The target is lysozyme.

Target sequence: MNIDEIIKSIKNNEGFRSRVYKDSLGFDTIGYGFAIKNLELSESISDILLKQKLLMLIINIHERFQWFRKMPDKIQGVVVEMCYQLGITGFSKFRKTIAYLANKRWKEASKEMMNSRWAVQTPNRAKELSEIVRES

Starting minibinder sequence: SPVRRVMSPLIDNSGEMVIVSVEVDTGRIEVLDSRGWHEITAAQFRARFSPAAVRRVERAVERKARQ

In silico complex, binder last:
Amino acid sequence: MNIDEIIKSIKNNEGFRSRVYKDSLGFDTIGYGFAIKNLELSESISDILLKQKLLMLIINIHERFQWFRKMPDKIQGVVVEMCYQLGITGFSKFRKTIAYLANKRWKEASKEMMNSRWAVQTPNRAKELSEIVRES
Amino acid sequence: SPVRRVMSPLIDNSGEMVIVSVEVDTGRIEVLDSRGWHEITAAQFRARFSPAAVRRVERAVERKARQ
């Protein structure tokens, strides 16, 4: 049995689709013919997927926020984690926080992070991230 | 913005997932990997990534340069 030849054959017959589609029997499908209903992700595959999503997020943050490139590493990390939790659109609504970050006003940015629904809903996470900003 | 960049997610020859950033007007190449952001030479770029990945990035840089 040759695993690599079987993989090539399956890829050729199934094709690759990066988005959900209906197969010939009407089942939700993705990738190389993976039926979504019983699709299971291992931790190792989930780690790869997370890295892919994170790198694309980082690119999108650089494009959206011109000040981001000039920030210290710790501040960049905080912004990436907030964007991951909230979405880049959700983070963009933190107008005062963003203004303070872009002007490197760390203590003011830290205070404004805590003045948010996000901080009420996830207080431990918000405290952790805001303390990183405050100490920068 | 006077600084034009092409940023691409790539997998290097060792399987590491990285961001490659190329400054269009200078050709300066930076990589975000497990060591953080750092500059690499064009020779290091061609050695670290597959020819197909290098060509895709180079074509994207040339398209950006024409805008």
């Amino acid at each position: 049995m040759n695993i690599d030849e079987i993989i090539k054959s399956i890829k050729n017959n199934e094709g690759f689709r990066s988005r959900v589609y209906k197969d010939s029997l009407g089942f939700d499908t993705i990738g190389y013919g993976f039926a979504i209903k019983n699709l299971e992700l291992s931790e190792s595959i989930s780690d790869i997927l997370l890295k892919q999503k994170l790198l694309m997020l980082i690119i999108n943050i650089h494009e959206r926020f011109q000040w981001f490139r000039k920030m210290p590493d710790k501040i960049q990390g905080v912004v990436v984690e907030m964007c991951y939790q909230l979405g880049i659109t959700g983070f963009s609504k933190f107008r005062k926080t963003i203004a303070y970050l872009a002007n490197k006003r760390w203590k003011e940015a830290s205070k404004e992070m805590m003045n948010s629904r996000w901080a009420v809903q996830t207080p431990n996470r918000a405290k952790e991230l805001s303390e990183i900003v405050r100490e920068s | 913005s006077p600084v034009r960049r092409v940023m691409s997610p790539l997998i290097d020859n060792s399987g590491e997932m990285v961001i490659v950033s190329v400054e269009v007007d200078t050709g300066r190449i930076e990589v975000l990997d497990s060591r953080g952001w750092h500059e690499i030479t064009a020779a290091q770029f061609r050695a670290r990534f597959s020819p197909a990945a290098v060509r895709r990035v180079e074509r994207a840089v040339e398209r950006k340069a024409r805008q």

The structures and effects described here are predictions from a structural model, and none has been verified by measurement.

S1M has no appreciable predicted effect on binding to lysozyme. The binder's first residue lies in a loop and makes no lasting contact with the target as either serine or methionine. The starting design remains the reference, the best design so far.

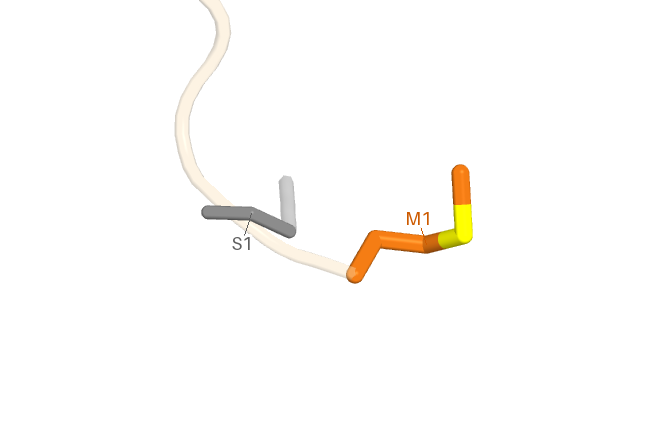
S1M, with no target residue near enough to draw; close-ups show the old side chain in gray, the new one in orange and target residues in blue. Dashes in these pictures mark polar contacts in a single prediction; a bond that most other predictions lack is treated as absent in the text.

The E30P/L32I mutant shows reduced predicted binding. In the reference's third strand, Glu30 forms a salt bridge with the target's Arg69, and Leu32 rests against its Ile58. Proline removes the charge and a backbone hydrogen-bond donor, while isoleucine moves the branch closer to the backbone. The mutant cannot be placed reliably on the target, and either mutation could be responsible.

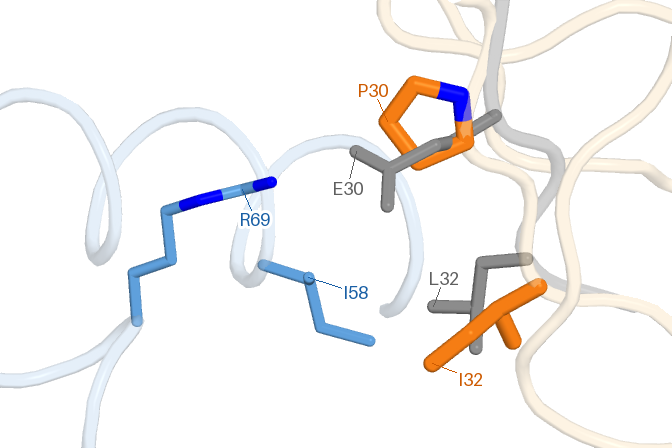
E30P/L32I, overlaid on the reference pose, with target Ile58 and Arg69.

For R5D, the predicted effect on binding is favorable. Arg5, in the binder's first strand, lies against the target's Arg69, bringing like charges together. Aspartate replaces that likely repulsion with a salt bridge, and it also packs and hydrogen-bonds with the target's His62. The binder's Met7 and Trp37 now touch Arg69, with Trp37 leaving His62 and forming a hydrogen bond to the target's Gln76. R5D becomes the reference.

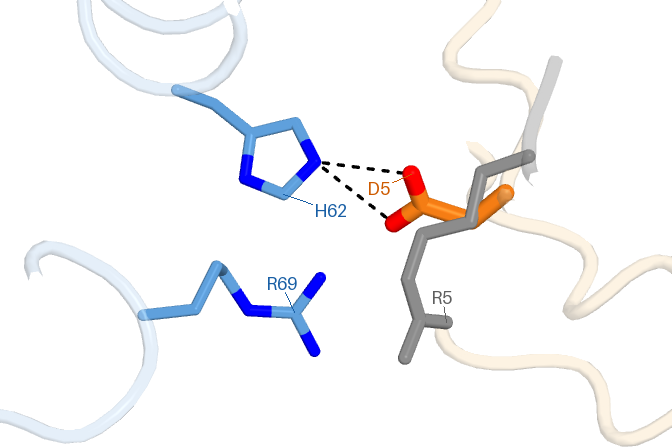
R5D with target His62 and Arg69.

The P9G/M17Q mutant is expected to bind far more weakly than the reference. The binder's Pro9, in the first strand, sits against the target's Met56 and Ile59, and Met17, in the second, lies along its Lys51 and Gln52. Glycine gives up the ring and loosens the backbone, while glutamine makes a greasy side chain polar. No dependable binding pose emerges, plausibly because nonpolar contact is lost at one or both sites.

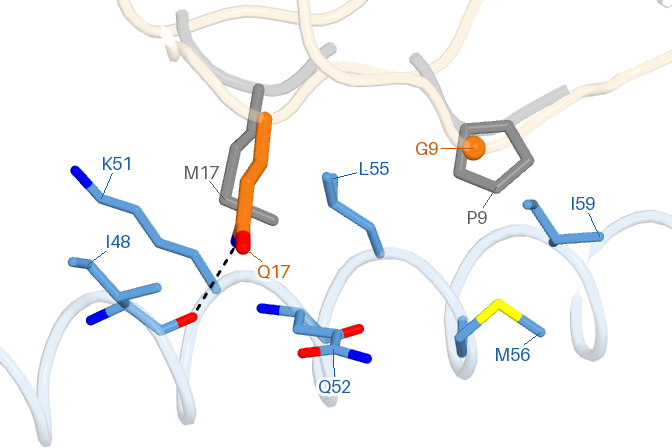
P9G/M17Q with target Ile48, Lys51, Gln52, Leu55, Met56 and Ile59.

I19L/W37M is strongly unfavorable for predicted binding. The binder's Ile19, in the second strand, nestles among Leu55, Ile58 and Ile59 on a target helix. Leucine is equally large but differently branched. In the fourth strand, methionine lacks both the ring that Trp37 lays against the target's Arg69 and the NH it can offer Gln76. The mutant's position is uncertain, and the two effects cannot be separated.

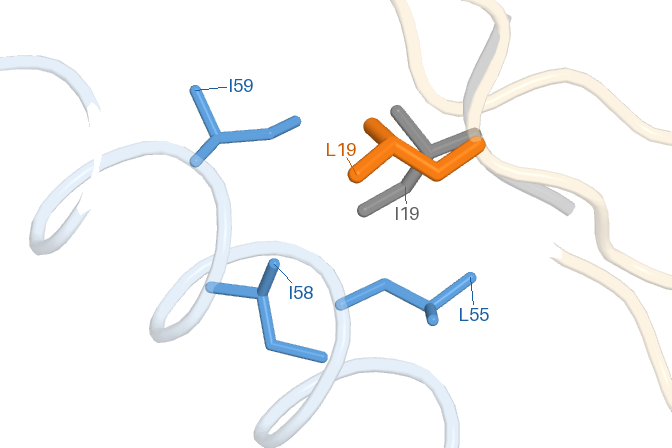
I19L, overlaid on the reference pose, with target Leu55, Ile58 and Ile59.

The D5K/I19V mutant shows lower computed affinity. Lys5 loses aspartate's interactions with the target's His62 and Arg69 and again puts a positive charge beside that arginine. The shorter Val19 still meets the target's Leu55 and Ile59 but no longer reaches Ile58. Elsewhere in the binder, Met17 gains Leu55, Met7 loses Arg69, and Trp37 shifts its hydrogen bond from Gln76 to His62. Both charge repulsion and thinner packing may contribute.

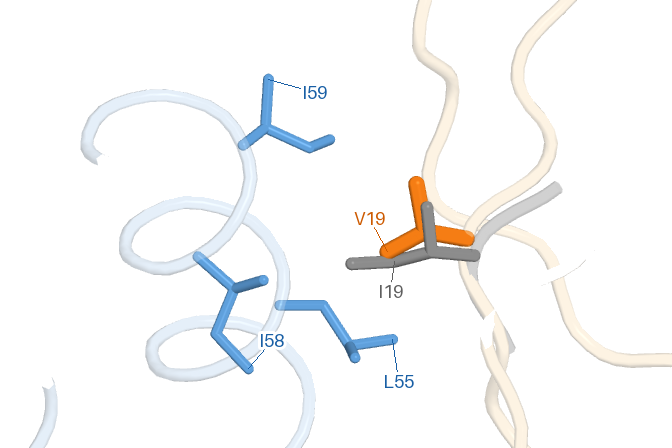
I19V with target Leu55, Ile58 and Ile59.

For D5S, the prediction is unfavorable. Serine makes no persistent contact, so the hydrogen bond to the target's His62 and the salt bridge to Arg69 disappear. The binder's Met7 and Trp37 also leave Arg69, and Trp37 loses its bond to Gln76. Since serine is uncharged, the result suggests that aspartate contributes something of its own beyond relieving repulsion.

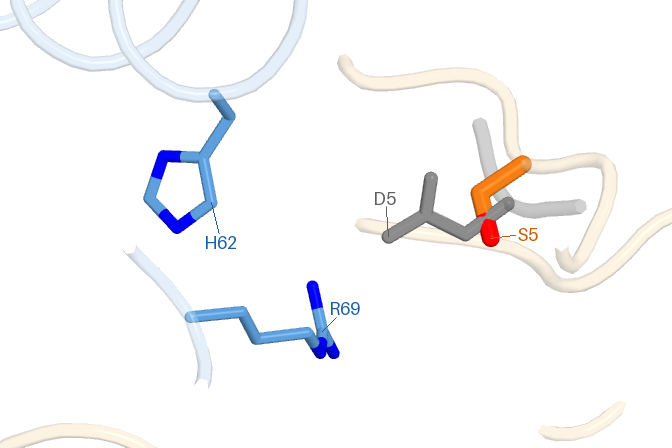
D5S with target His62 and Arg69.

With I19Y/E30A, the binder is predicted to bind much more weakly than the reference. Tyrosine puts a large ring where Ile19 fits against the target's Leu55, Ile58 and Ile59, and alanine removes the carboxylate that pairs with its Arg69. No well-defined complex results. Crowding, the missing salt bridge or both could account for this.

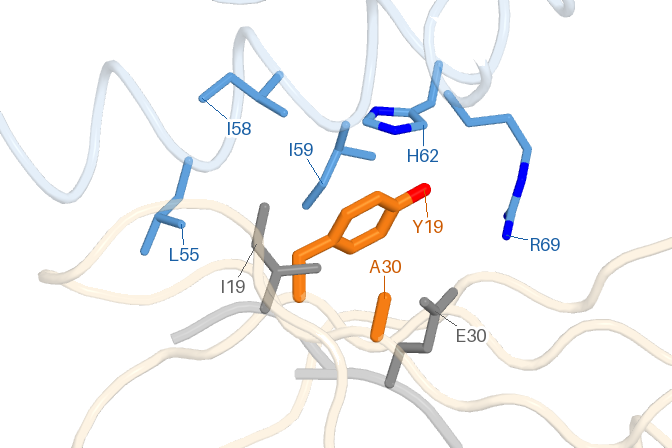
I19Y/E30A with target Leu55, Ile58, Ile59, His62 and Arg69.

P9M has a favorable predicted effect on binding. Where the binder's proline touches the target's Met56 and Ile59, methionine gives up Ile59 and stretches across Gln52, Leu55 and Met56. The binder's Met17 also reaches Leu55, and its Glu16 forms a salt bridge with the target's Lys51. A long, flexible, nonpolar side chain appears to cover this part of the helix better than a compact ring. P9M joins R5D in the reference.

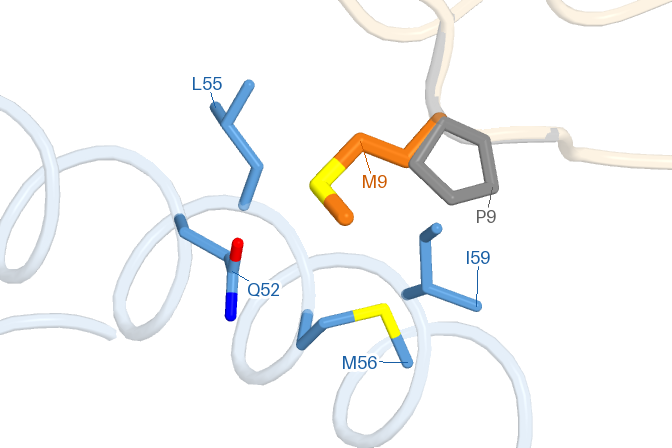
P9M with target Gln52, Leu55, Met56 and Ile59.

The E16Y mutant shows greatly reduced predicted binding. In the binder's second strand, tyrosine cannot keep glutamate's salt bridge to the target's Lys51 and finds no stable partner instead. The effects spread along the binder: Asp5 loses its hydrogen bond to His62, Met7 leaves Arg69 and Met17 leaves Leu55, although Val3 gains contact with Arg69. The penalty may therefore reflect a shift of the whole interface as well as the lost charge pair.

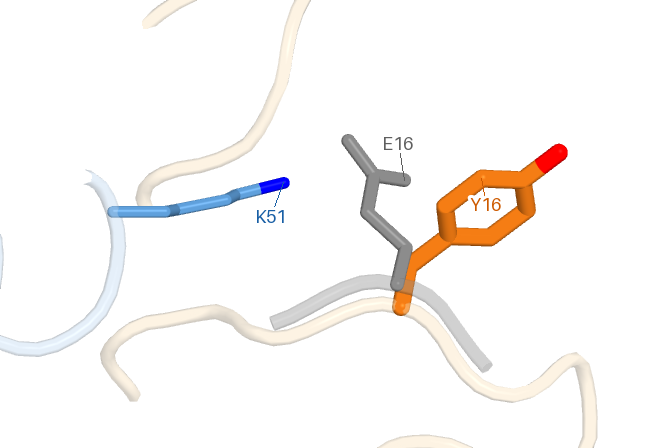
E16Y with target Lys51.

For M7I, the modelled effect is strongly unfavorable. The binder's Met7 extends from the first strand to the target's Ile59, His62 and Arg69. Isoleucine is also hydrophobic, but it is shorter and branched near the backbone, and the mutant has no reliable placement. This single mutation suggests that reach and shape matter here as well as nonpolar character.

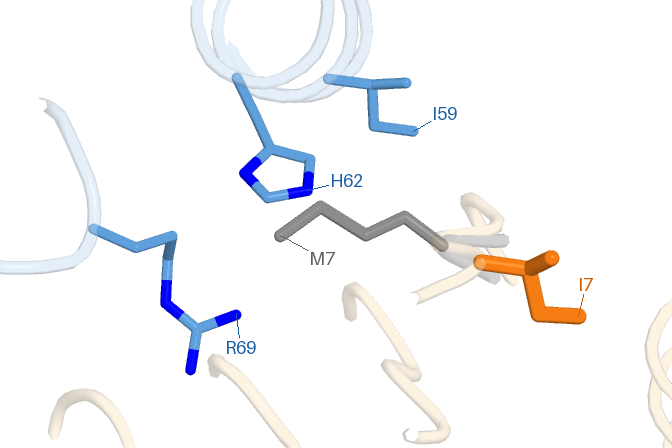
M7I, overlaid on the reference pose, with target Ile59, His62 and Arg69.

The S21Y/L32Y mutant is predicted to bind more strongly than the reference. Ser21, in the binder's second strand, only grazes the target's Arg69, whereas tyrosine packs against it, as aromatic rings often do with arginine. At binder position 32, tyrosine exchanges leucine's contact with Ile58 for one with Leu55. The gain comes despite the loss of the salt bridges from binder Asp5 to Arg69 and from Glu16 to Lys51, and of the hydrogen bond from Trp37 to Gln76. Aromatic packing may outweigh these, though neither tyrosine can be credited alone. Both enter the reference.

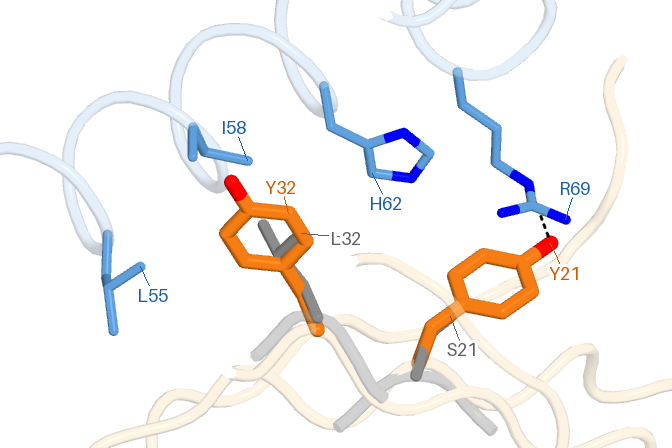
S21Y/L32Y with target Leu55, Ile58, His62 and Arg69.

E30Y is highly unfavorable for computed binding. The binder's salt bridge from Glu30 to the target's Arg69 is lost, and the new ring makes no consistent contact. The binder's Tyr21 also comes away from Arg69. The carboxylate may hold the arginine where Tyr21 can meet it, a job that another aromatic ring does not do.

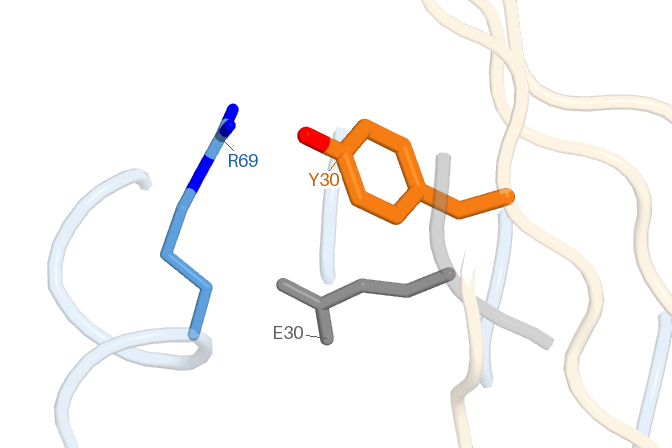
E30Y with target Arg69.

The M9V/Y21S mutant shows a large drop in predicted binding. Both binder side chains shrink: valine lacks methionine's reach across the target's Gln52, Leu55 and Met56, and serine removes the ring from its Arg69. The pose becomes uncertain. Earlier references accommodate Ser21, which casts suspicion on valine, but they also lack Tyr32, so the cause remains open.

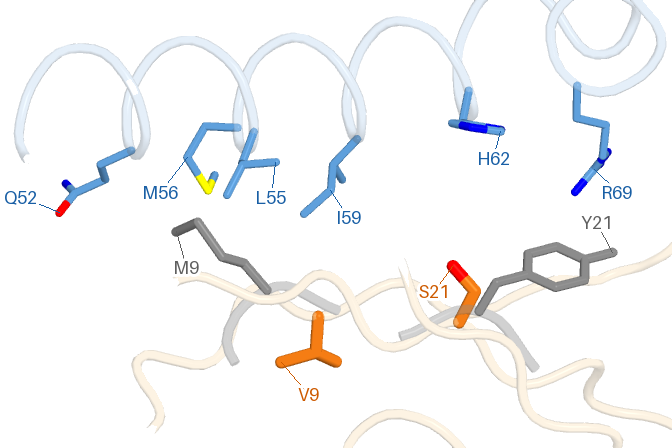
M9V/Y21S with target Gln52, Leu55, Met56, Ile59, His62 and Arg69.

For V3N, the prediction is strongly unfavorable. The binder's Val3 sits in a loop and merely brushes the target's Gln66, yet the asparagine mutant cannot be positioned with confidence. So slight a contact does not explain so large an effect.

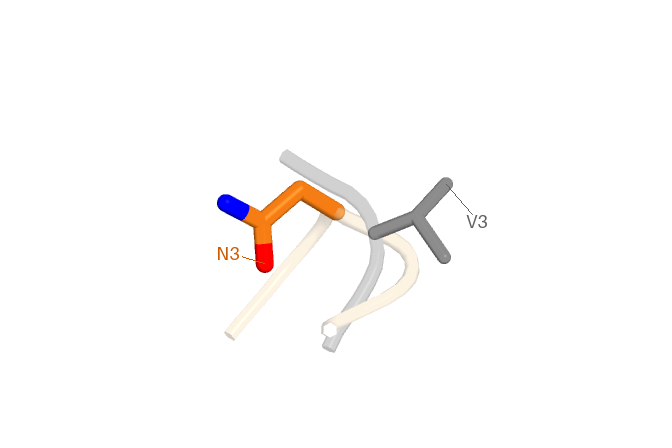
V3N, overlaid on the reference pose, with no target residue near enough to draw.

With Y21R/Y32F, the binder is expected to bind far more weakly than the reference. Arg21 hydrogen-bonds to the target's His62, but it replaces ring packing on Arg69 with a nearby like charge. The binder's Asp5 loses its own bond to His62 while regaining the salt bridge to Arg69. Phe32 keeps the target's Leu55 and adds Ile58, and the binder's Pro2 and Trp37 pick up Gln66 and His62, respectively. These additions do not compensate. Repulsion at position 21 is a plausible cause, although removal of the hydroxyl at position 32 is not tested alone.

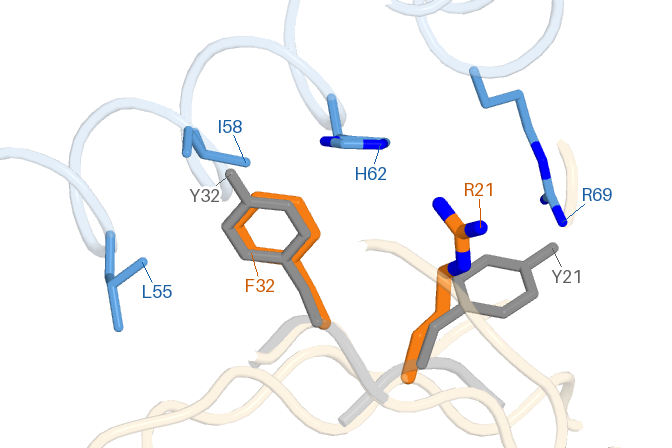
Y21R/Y32F with target Leu55, Ile58, His62 and Arg69.

D5T/M17D has a strongly unfavorable predicted effect. Threonine removes the binder carboxylate that hydrogen-bonds to the target's His62. The binder's Met17 makes a backbone hydrogen bond to Lys51 and lies across Lys51, Gln52 and Leu55, packing that a short, charged aspartate is poorly suited to supply, even beside a lysine. The mutant yields no trustworthy pose, and either mutation may be at fault.

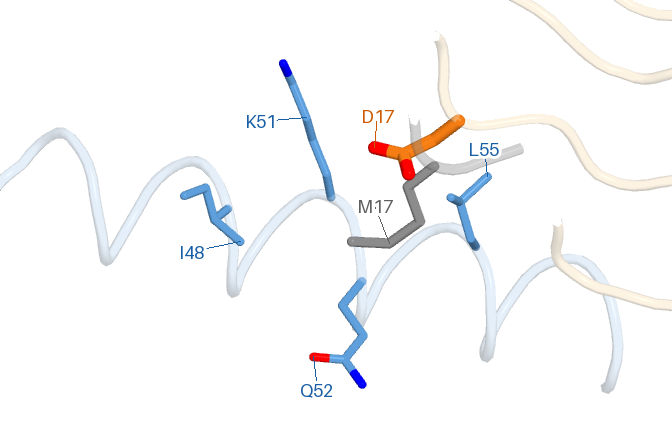
M17D with target Ile48, Lys51, Gln52 and Leu55.

The best design overall is R5D/P9M/S21Y/L32Y, which has a confidently modelled interface and is predicted to bind far better than the starting design.

Final sequence: SPVRDVMSMLIDNSGEMVIVYVEVDTGRIEVYDSRGWHEITAAQFRARFSPAAVRRVERAVERKARQ

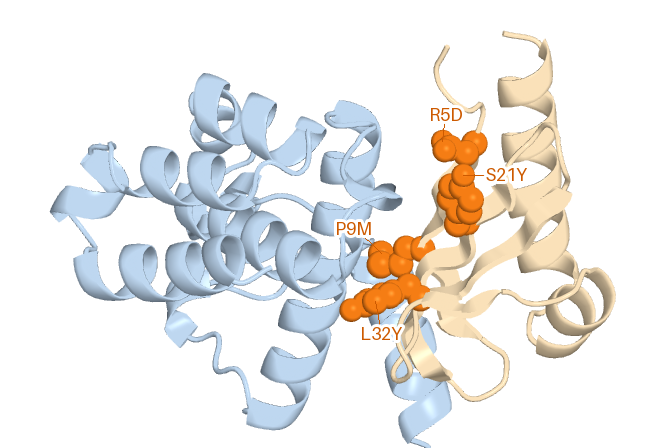
The final complex, with the target in pale blue, the binder in pale orange and the side chains that differ from the start as orange spheres.

The predictions favor a binder whose strands cover the target's helical surface from Lys51 to His62 with well-fitted, largely nonpolar side chains. Long, flexible methionines suit binder position 7, against Ile59 and His62, position 9, against Gln52, Leu55 and Met56, and position 17, against Lys51, Gln52 and Leu55. Ile19 meets Leu55, Ile58 and Ile59, and Tyr32 adds cover on Leu55. The evidence for positions 17, 19 and 32 comes only from paired mutations.

Around the target's His62 and Arg69, the predictions favor acidic and aromatic partners: binder Asp5 for the hydrogen bond to His62, Glu30 for the salt bridge to Arg69, and Tyr21 to pack against that arginine. They disfavor positive charge at positions 5 and 21, although the binder's Arg28 remains near Arg69 and is untested. They also argue against replacing Glu30, shortening the methionines or reshaping Ile19. Binder Val3 and Glu16 are best retained too, since the substitutions tried there are costly even though neither is a principal contact in the final model.